# Side-chain swaps in an antibody Fv directed at a DUF3168 protein

The target is the DUF3168 domain-containing protein of Motilimonas pumila: MAFNIEAFLKDTNSDLNLDSISRIVSEYVPYAKVHFDEGCPPFIDKHIKVTVSETDFGEAGDWTADVLLESGELVNQCAKEALLADGSNRIDIKEIGMVQARVRVYFRSDDEQKYTNTMIDLMSFLESIPNAAVYDSNQNKFVE

The starting Fv, numbered sequentially along each chain, is: VH: EVQLQESGPSLVKPSQTLSLTCSVTGDSVSRGRRSWIRKFPGNKLEYMGYIYSEEFIFYHPSLKSRISITRDTSKNQYYLQLNSVTTEDTATYYCASYRLSVWGAGTTVTVSS VL: DIVLTQSPATLSVTPGDSVSLSCRASQSIVQHLHWYQQKSHESPRLLIKYVNILESGIPSRFSGSGSGTDFTLSINSVETEDFGMYFCQQSKTLNYTFGGGTKLEIK

The two are predicted to dock like this:
């Protein structure tokens, strides 16, 4: 089953951009190919594609994840919906309710659990983002 | 400076439950994944499993029926429980970070009557 | 399970020699191979991750190479503090496995 993990950015003046995110992601998944994709459906904006190969060096991989930097009122609405779905009394509720940007990782299905280590590495990348609230939309819970 | 330290009994009788604690300093136990590894006499290393969250845990298949890994964020500790031990569970037990880059000092557990 | 076979089991050398330690996997692990050192009465120490990435604080005389099923740890000009056990480990699968180790000892 495919799923998303989202880091809502509480810092209103974050310096994160796709280039810096790509560099950081590459440190977390040094065994993967990390490259830009120019917004093919279903993702209409430029984003980062992480590809893990079943074959030797340099081959296109079997499995991919996408890392997206998104902003605007849709992100704010998603943050408010996440707060309601989680339902906990977080100390930072007001800050999350005002976010306008997120870093989102879309994980493709991995029914045979071949890529769990890569998923964990990418979740660790999201947790490394300073002052971010990390939300698991599959479980409707903040993980951090 | 992340530090990990194992604690628990050094001697356990067969059929009993082995319980170990890993105390974490310099980092929150709720961040990242926490592992248990053991080293048998004869220098054989076995990865036992990890906890990432209460809902995201991996156990070695050979241990799955008798192992439990848990954490207590208020104490900044995580735990290993191994049920129904035999003399073959005699080993040095280590807690470690997920990528096995930071290890505890290890604690030797002997299973003997 | 992915079996990692290390050779030789023991390698006797004089300080200053350059050496290579072998690790072979029973199936391809692509680049998910890591090397550890363990000295007597110490915890394992990560040396090299993902075949050839040196861990912070590890001397540059250590290097790694290989891919797929055949991997090598190289030590250029062995120093006295390098004697001990060396293990490879794979992280391609959730069921991490270790090699049986190579003992590096003084001749």
């Amino acid at each position: 089953m495919a799923f998303n993990i989202e880091a809502f950015l509480k810092d209103t003046n974050s310096d994160l951009n796709l280039d810096s995110i790509s560099r950081i992601v590459s440190e977390y998944v040094p065994y993967a190919k990390v490259h830009f994709d120019e917004g093919c459906p279903p993702f209409i904006d430029k984003h980062i594609k992480v590809t893990v190969s079943e074959t030797d060096f340099g081959e296109a991989g079997d499995w991919t994840a996408d890392v997206l930097l998104e902003s605007g009122e849709l992100v704010n609405q998603c943050a408010k919906e996440a707060l309601l779905a989680d339902g906990s009394n977080r100390i930072d509720i007001k800050e999350i309710g005002m976010v306008q940007a997120r870093v989102r990782v879309y994980f493709r299905s991995d029914d045979e659990q071949k890529y769990t280590n890569t998923m964990i590495d990418l979740m660790s990348f999201l947790e490394s983002i300073p002052n971010a609230a990390v939300y698991d939309s599959n479980q409707n819970k903040f993980v951090e | 400076e992340v530090q990990l330290q194992e604690s628990g009994p050094s001697l356990v009788k067969p059929s009993q439950t082995l319980s170990l604690t890993c105390s974490v300093t310099g980092d929150s136990v709720s961040r990242g994944r926490r592992s248990w590894i053991r080293k048998f006499p004869g220098n054989k290393l076995e990865y036992m499993g990890y906890i990432y969250s209460e809902e995201f845990i991996f156990y070695h298949p050979s241990l799955k029926s008798r192992i439990s890994i848990t954490r207590d964020t208020s104490k900044n500790q995580y735990y290993l429980q191994l049920n129904s031990v035999t003399t073959e569970d005699t080993a040095t037990y280590y807690c470690a970070s997920y990528r096995l880059s930071v290890w505890g000092a290890g604690t030797t557990v002997t299973v003997s009557s | 399970d992915i079996v990692l076979t290390q050779s030789p089991a023991t390698l006797s050398v004089t300080p200053g020699d350059s050496v290579s330690l072998s690790c072979r996997a029973s199936q391809s692990i692509v680049q998910h191979l890591h090397w550890y050192q363990q000295k007597s009465h110490e915890s394992p120490r990560l040396l090299i991750k993902y075949v050839n990435i040196l861990e912070s604080g590890i001397p540059s005389r250590f290097s790694g190479s290989g891919s797929g099923t055949d991997f090598t740890l190289s030590i250029n000009s062995v120093e006295t503090e390098d004697f001990g056990m060396y293990f490879c480990q794979q992280s391609k699968t959730l069921n991490y496995t270790f090699g049986g180790g190579t003992k590096l000892e003084i001749k």

All structures and changes in binding described here are computed predictions, not laboratory measurements.

(1) VH Tyr52Trp with VL His32Ile is predicted to diminish binding sharply. In the parent sequence, VH Tyr52 lies against target Met123 and hydrogen-bonds to target Glu127, while VL His32 rests on target Tyr31. The mutant cannot be placed reliably on the target. Tryptophan is bulkier than tyrosine and lacks its hydroxyl, and isoleucine replaces a flat ring with a branched chain, so either swap could spoil the fit.

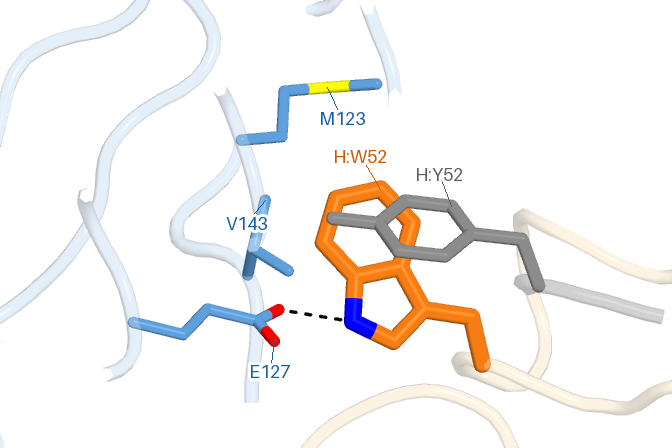
VH Tyr52Trp near target Met123, Glu127 and Val143, with the old side chain in gray, the new one in orange and target residues in blue. The close-ups each come from a single predicted structure, whose polar contacts are dashed; the description keeps to bonds found in a majority of the models.

(2) VH Gly32Lys/Tyr98Trp with VL Leu94Pro leaves predicted binding essentially unchanged. VH Lys32 finds no lasting partner where glycine grazed target Glu127, and the ring at VH 98 moves from target Ile120 to Tyr28. VL Pro94, like leucine, only brushes target Asn117, and VL Tyr96 stops packing against that residue. The mutant seems to trade contacts without net gain, and the parent sequence is kept.

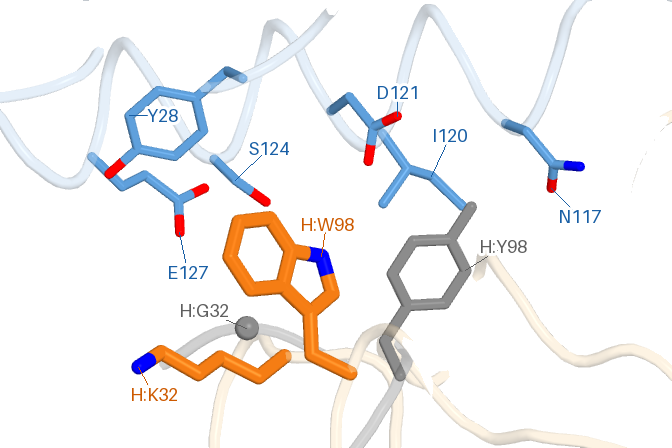
VH Gly32Lys/Tyr98Trp with target Tyr28, Ile120 and Glu127.

(3) For VH Tyr52Leu/Tyr98Glu/Arg99Glu, the predicted effect is strongly negative. No dependable complex emerges. In the parent sequence, VH Arg99 forms a salt bridge with target Asp121 and a hydrogen bond to the backbone of target Tyr28, and VH Tyr98 covers target Ile120. The glutamates would put negative charge beside an acid and a hydrocarbon side chain, both probably unfavorable. Leucine at VH 52 also cannot keep the hydrogen bond to target Glu127.

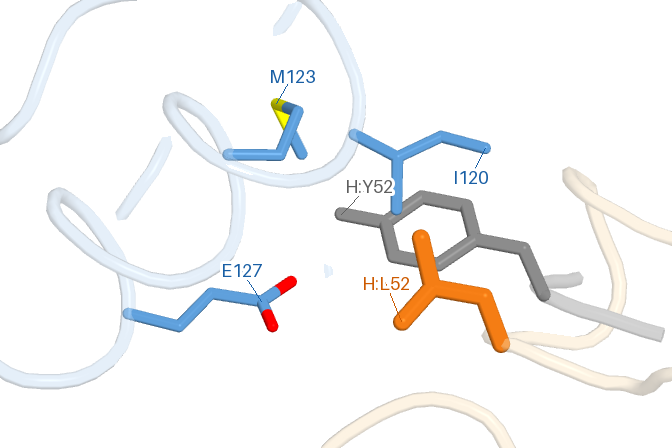
VH Tyr52Leu with target Ile120, Met123 and Glu127.

(4) With VH Gly32Tyr/Phe56Leu and VL Thr93Tyr, predicted binding is much weaker. The swaps remove the VH Phe56 ring from target Thr116 and add rings at VH 32, previously just within reach of target Glu127, and at VL 93, which had no stable contact. Lost packing or new crowding could be responsible, but the mutant's placement is too uncertain to tell.

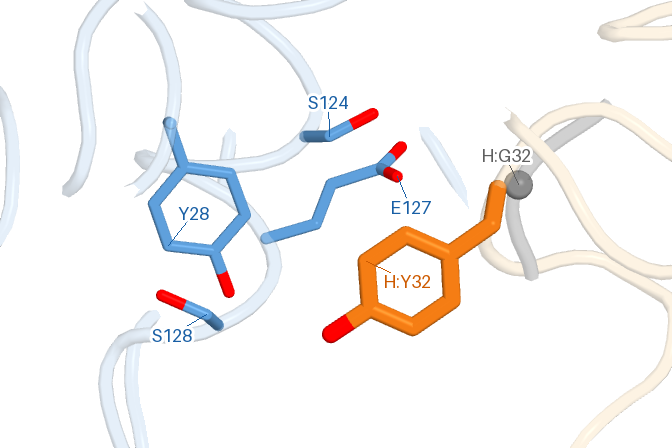
VH Gly32Tyr with target Tyr28, Ser124, Glu127 and Ser128.

(5) VH Tyr50Gly/Phe56Asp with VL Tyr96Phe has a large negative predicted effect. The original rings of VH Tyr50, VH Phe56 and VL Tyr96 meet target Ile120, Thr116 and Asn117, respectively, all on one helix. The mutant has no well-defined binding mode. Glycine and aspartate plausibly strip nonpolar cover from this helix, although the missing hydroxyl at VL 96 may matter too.

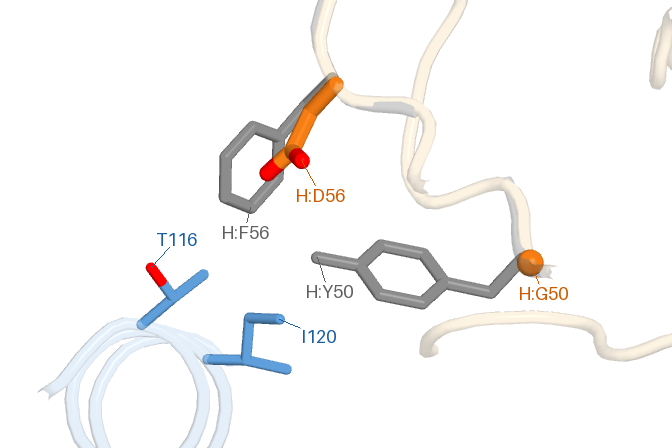
VH Tyr50Gly/Phe56Asp, superimposed on the parent complex, with target Thr116 and Ile120.

(6) VH Arg31Ala with VL Ser91Lys/Tyr96Trp is predicted to diminish binding greatly. VH Arg31 has no persistent contact in the parent sequence, whereas the VL Ser91 backbone hydrogen-bonds to target Asn117 and VL Tyr96 leans on the same residue. Larger side chains may crowd that asparagine, though there is no trustworthy model of the mutant to confirm it.

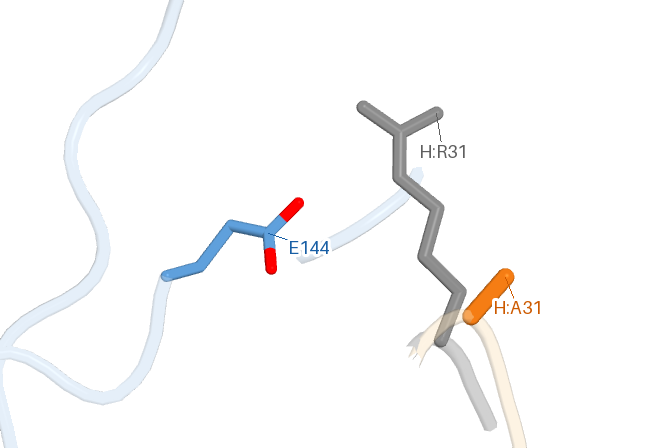
VH Arg31Ala, superimposed on the parent complex, with target Glu144.

(7) VL His32Tyr/Leu94Tyr gives far weaker predicted binding. In the parent sequence, VL His32 sits against target Tyr31 and VL Leu94 skims target Asn117. The mutant does not settle into a clear orientation. One or both sites may lack room for a tyrosine ring.

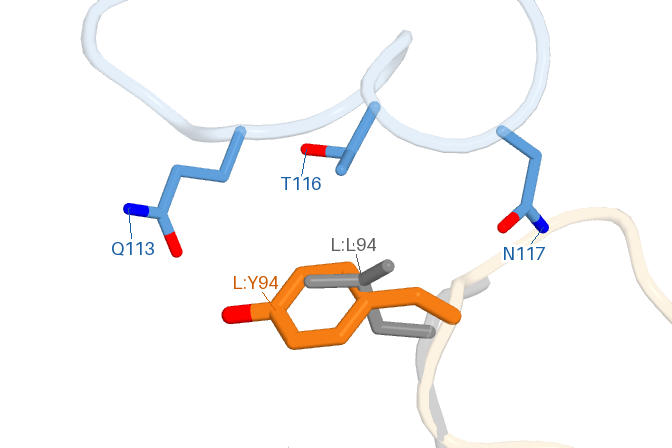
VL Leu94Tyr, superimposed on the parent complex, with target Gln113, Thr116 and Asn117.

(8) VH Gly32Arg with VL Val30Gly/Leu94Gln is predicted to boost binding. VH Arg32 extends glycine's faint contact with target Glu127 to Ser124 and Ser128, though all remain light. VL Gly30 gives up valine's contact with target Thr55, and VL Gln94 settles against target Thr116, where leucine had only grazed Asn117. Target Asn117 gains a hydrogen bond from the VL Thr93 backbone and loses its packing with VL Tyr96. Better seating of CDR-L3 and positive charge near target Glu127 may both help, but no swap is tested alone. This mutant becomes the parent sequence.

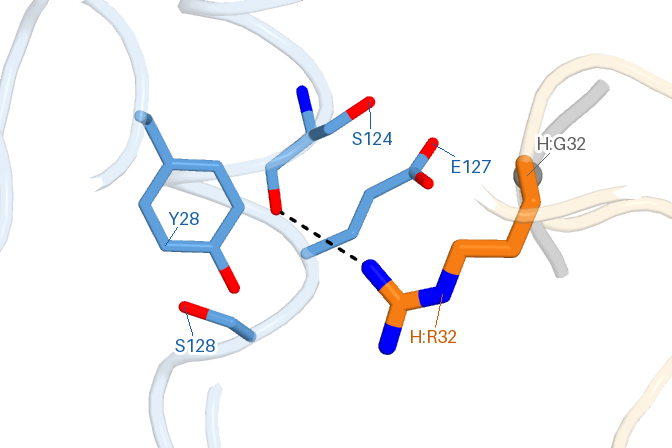
VH Gly32Arg with target Tyr28, Ser124, Glu127 and Ser128.

(9) For VH Ser30Arg/Tyr50Trp with VL Gly30Tyr, predicted binding is much weaker. In the new parent sequence, VH Ser30 fits against target Glu144 and hydrogen-bonds to its backbone, VH Tyr50 contacts target Ile120, and VL Gly30 has no regular partner. Every swap adds bulk, which suggests crowding, but the mutant's own contacts cannot be assigned.

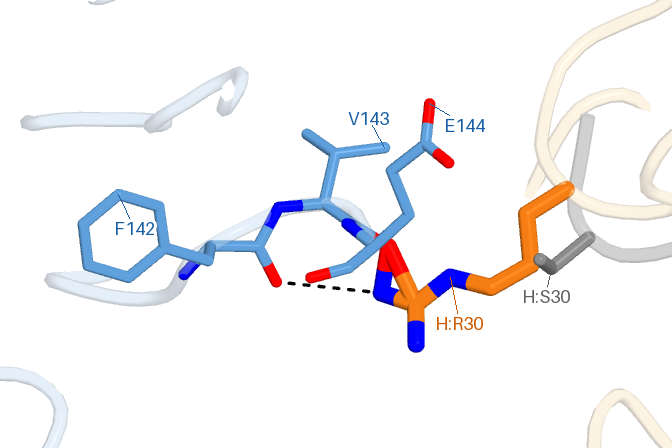
VH Ser30Arg with target Phe142, Val143 and Glu144.

(10) The predicted effect of VH Tyr52Ser with VL Tyr50Trp/Gln94His is strongly negative. VH Tyr52 now spans target Ile120 and Met123 while bonding to Glu127, and serine is probably too short to do either job. The other swaps alter the side chains lying on target Pro30 and Tyr31 (VL 50) and on target Thr116 (VL 94). No reliable complex is obtained, and the contributions cannot be separated.

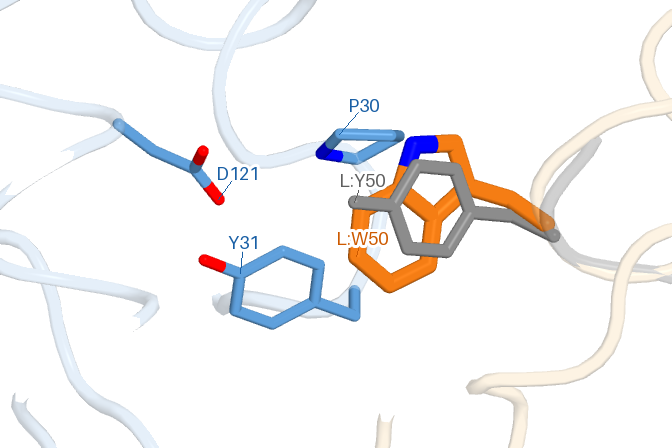
VL Tyr50Trp, superimposed on the parent complex, with target Pro30, Tyr31 and Asp121.

(11) VH Arg33Phe with VL His32Lys/Lys92Arg is predicted to diminish binding severely. In the parent sequence, VH Arg33 both hydrogen-bonds to target Asn117 and lies along Ile120, and a phenylalanine side chain could supply only the packing. The VL swaps remove the ring facing target Tyr31 and replace the lysine bonded to the backbone of target Glu54. Any of these might explain why the mutant lacks a convincing docked position.

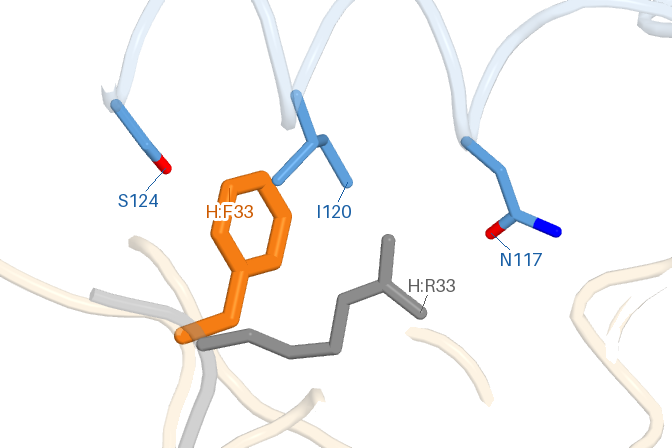
VH Arg33Phe, superimposed on the parent complex, with target Asn117, Ile120 and Ser124.

(12) With VH Arg31His/Arg32Tyr and VL Lys92Gln, predicted binding is weaker. Where both arginines made only glancing contacts, VH His31 rests on target Glu127, and VH Tyr32 meets target Ser124 and bonds through its backbone to Glu127. VL Gln92 loses the hydrogen bond to the target Glu54 backbone and merely brushes target Asn117. The closer VH contacts do not explain the decline. The lost bond, or the removal of positive charges near acidic target residues, may outweigh them.

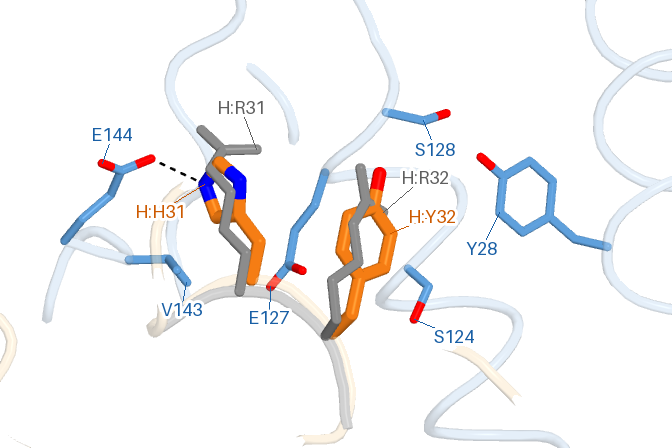
VH Arg31His/Arg32Tyr with target Ser124, Glu127, Val143 and Glu144.

(13) VH Tyr52Trp with VL Tyr50Asp makes predicted binding far weaker. Tryptophan again removes the hydroxyl directed at target Glu127, and aspartate puts a small charged group where VL Tyr50 covered the rings of target Pro30 and Tyr31. Both seem poor matches, although the mutant's interface is too uncertain to inspect.

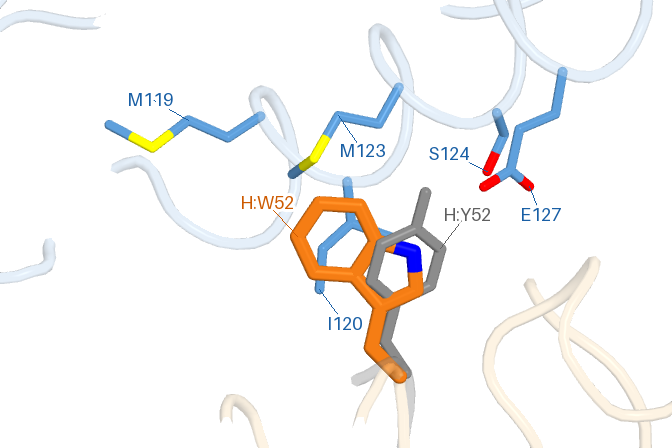
VH Tyr52Trp, superimposed on the parent complex, with target Ile120, Met123 and Glu127.

(14) For VH Ser28Arg/Arg99Lys with VL Tyr50Phe, the predicted effect is positive. VH Arg28 lies against target Glu144 and hydrogen-bonds to its backbone, whereas serine scarcely reached it. VH Lys99 preserves the salt bridge to target Asp121 and the bond to the target Tyr28 backbone, with its packing shifted from Tyr28 to Asp121. VL Phe50 covers target Pro30 and Tyr31 as tyrosine did. The gain may come from the longer reach at VH 28 or a closer fit at VH 99. All three swaps enter the parent sequence.

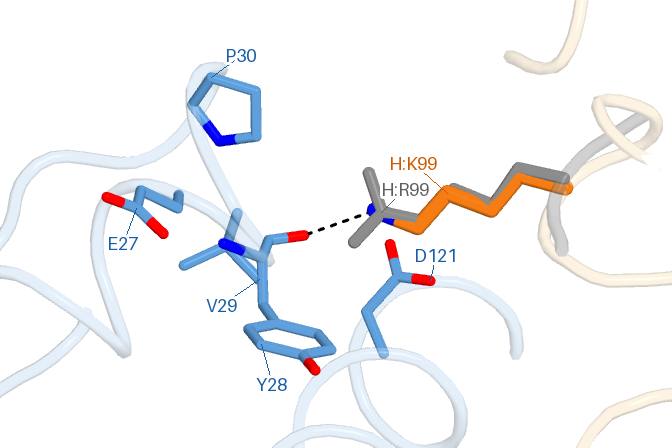
VH Arg99Lys with target Tyr28, Pro30 and Asp121.

(15) VH Arg28Asn/Arg32Asp with VL Tyr96Ile is predicted to diminish binding steeply. In the current parent sequence, VH Arg32 makes a salt bridge and a backbone hydrogen bond with target Glu127, and also bonds to the backbone of target Ser124. Aspartate would probably repel that glutamate, and VH Asn28 may fall short of target Glu144. VL Tyr96 is only marginally in contact with target Asn117, but its replacement could contribute. The mutant yields no credible bound structure.

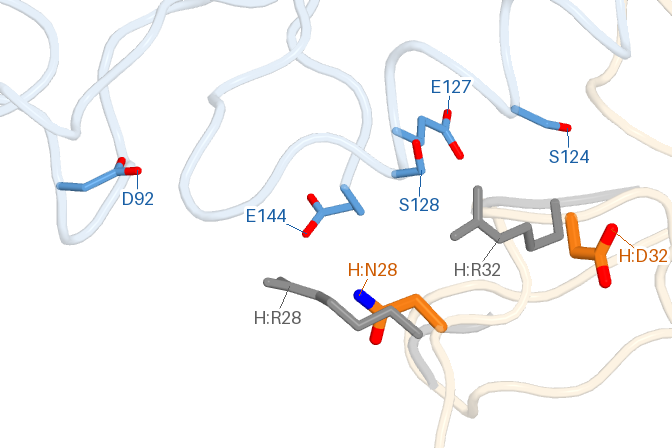
VH Arg28Asn/Arg32Asp with target Ser124, Glu127 and Glu144.

(16) With VH Ser53Arg and VL Phe50Tyr, predicted binding is stronger. Serine at VH 53 had no consistent partner, but arginine stretches across target Met123 and Val143 and forms a salt bridge with Glu127. The restored VL Tyr50 keeps the contacts with target Pro30 and Tyr31, while VH Ser30 loses its packing against target Glu144. The new contacts suggest a role for the arginine, though the two swaps are not tested apart. Both are carried forward.

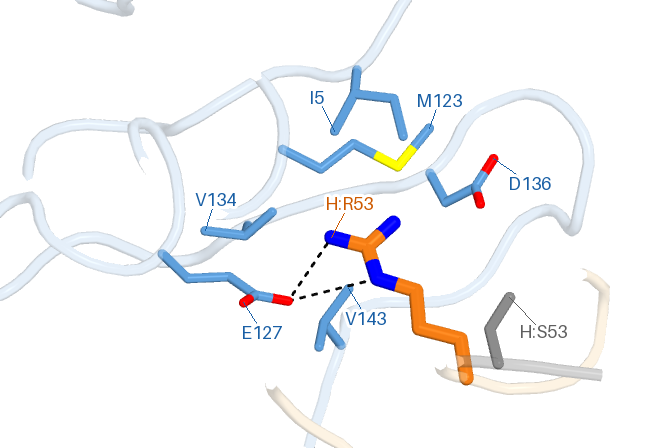
VH Ser53Arg with target Met123, Glu127, Asp136 and Val143.

Mutant 16 is the best design overall, with a confidently modelled interface and much stronger predicted binding than the starting Fv. It carries VH Ser28Arg/Gly32Arg/Ser53Arg/Arg99Lys and VL Val30Gly/Leu94Gln.

Its sequence is: VH: EVQLQESGPSLVKPSQTLSLTCSVTGDRVSRRRRSWIRKFPGNKLEYMGYIYREEFIFYHPSLKSRISITRDTSKNQYYLQLNSVTTEDTATYYCASYKLSVWGAGTTVTVSS VL: DIVLTQSPATLSVTPGDSVSLSCRASQSIGQHLHWYQQKSHESPRLLIKYVNILESGIPSRFSGSGSGTDFTLSINSVETEDFGMYFCQQSKTQNYTFGGGTKLEIK

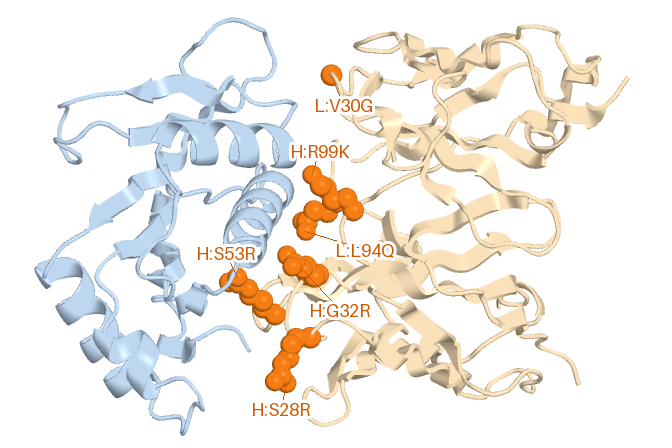
The whole final complex, with the target in pale blue, the Fv in pale orange and side chains that differ from the start as orange spheres.

The predictions favor long, basic side chains facing the target's acidic residues. VH Arg32 and Arg53 pair with target Glu127, VH Arg31 bonds to the backbone of target Glu127 and Val143, and VH Arg28 reaches target Glu144. Either lysine or arginine at VH 99 pairs with target Asp121. Charge alone appears insufficient, since lysine at VH 32 finds no lasting partner.

On the target helix bearing Thr116, Ile120 and Met123, the predictions favor the original rings of VH Tyr50, Tyr52 and Phe56, with the VH Tyr52 hydroxyl bonded to target Glu127. Polar groups complete this patch: VH Arg33 and the backbones of VL Ser91 and Thr93 hold target Asn117, and VL Gln94 meets target Thr116. The target's Pro30 and Tyr31 loop suits VL His32, VL Ile53 and either tyrosine or phenylalanine at VL 50.

The predictions disfavor acidic side chains at VH 32, 56, 98 and 99 or VL 50, the replacements tried for VH Tyr50, VH Tyr52, VL His32 and VL Tyr96, and added bulk at VH Ser30 or VL Ser91. Every mutant combines several swaps, so these preferences for individual positions remain inferences.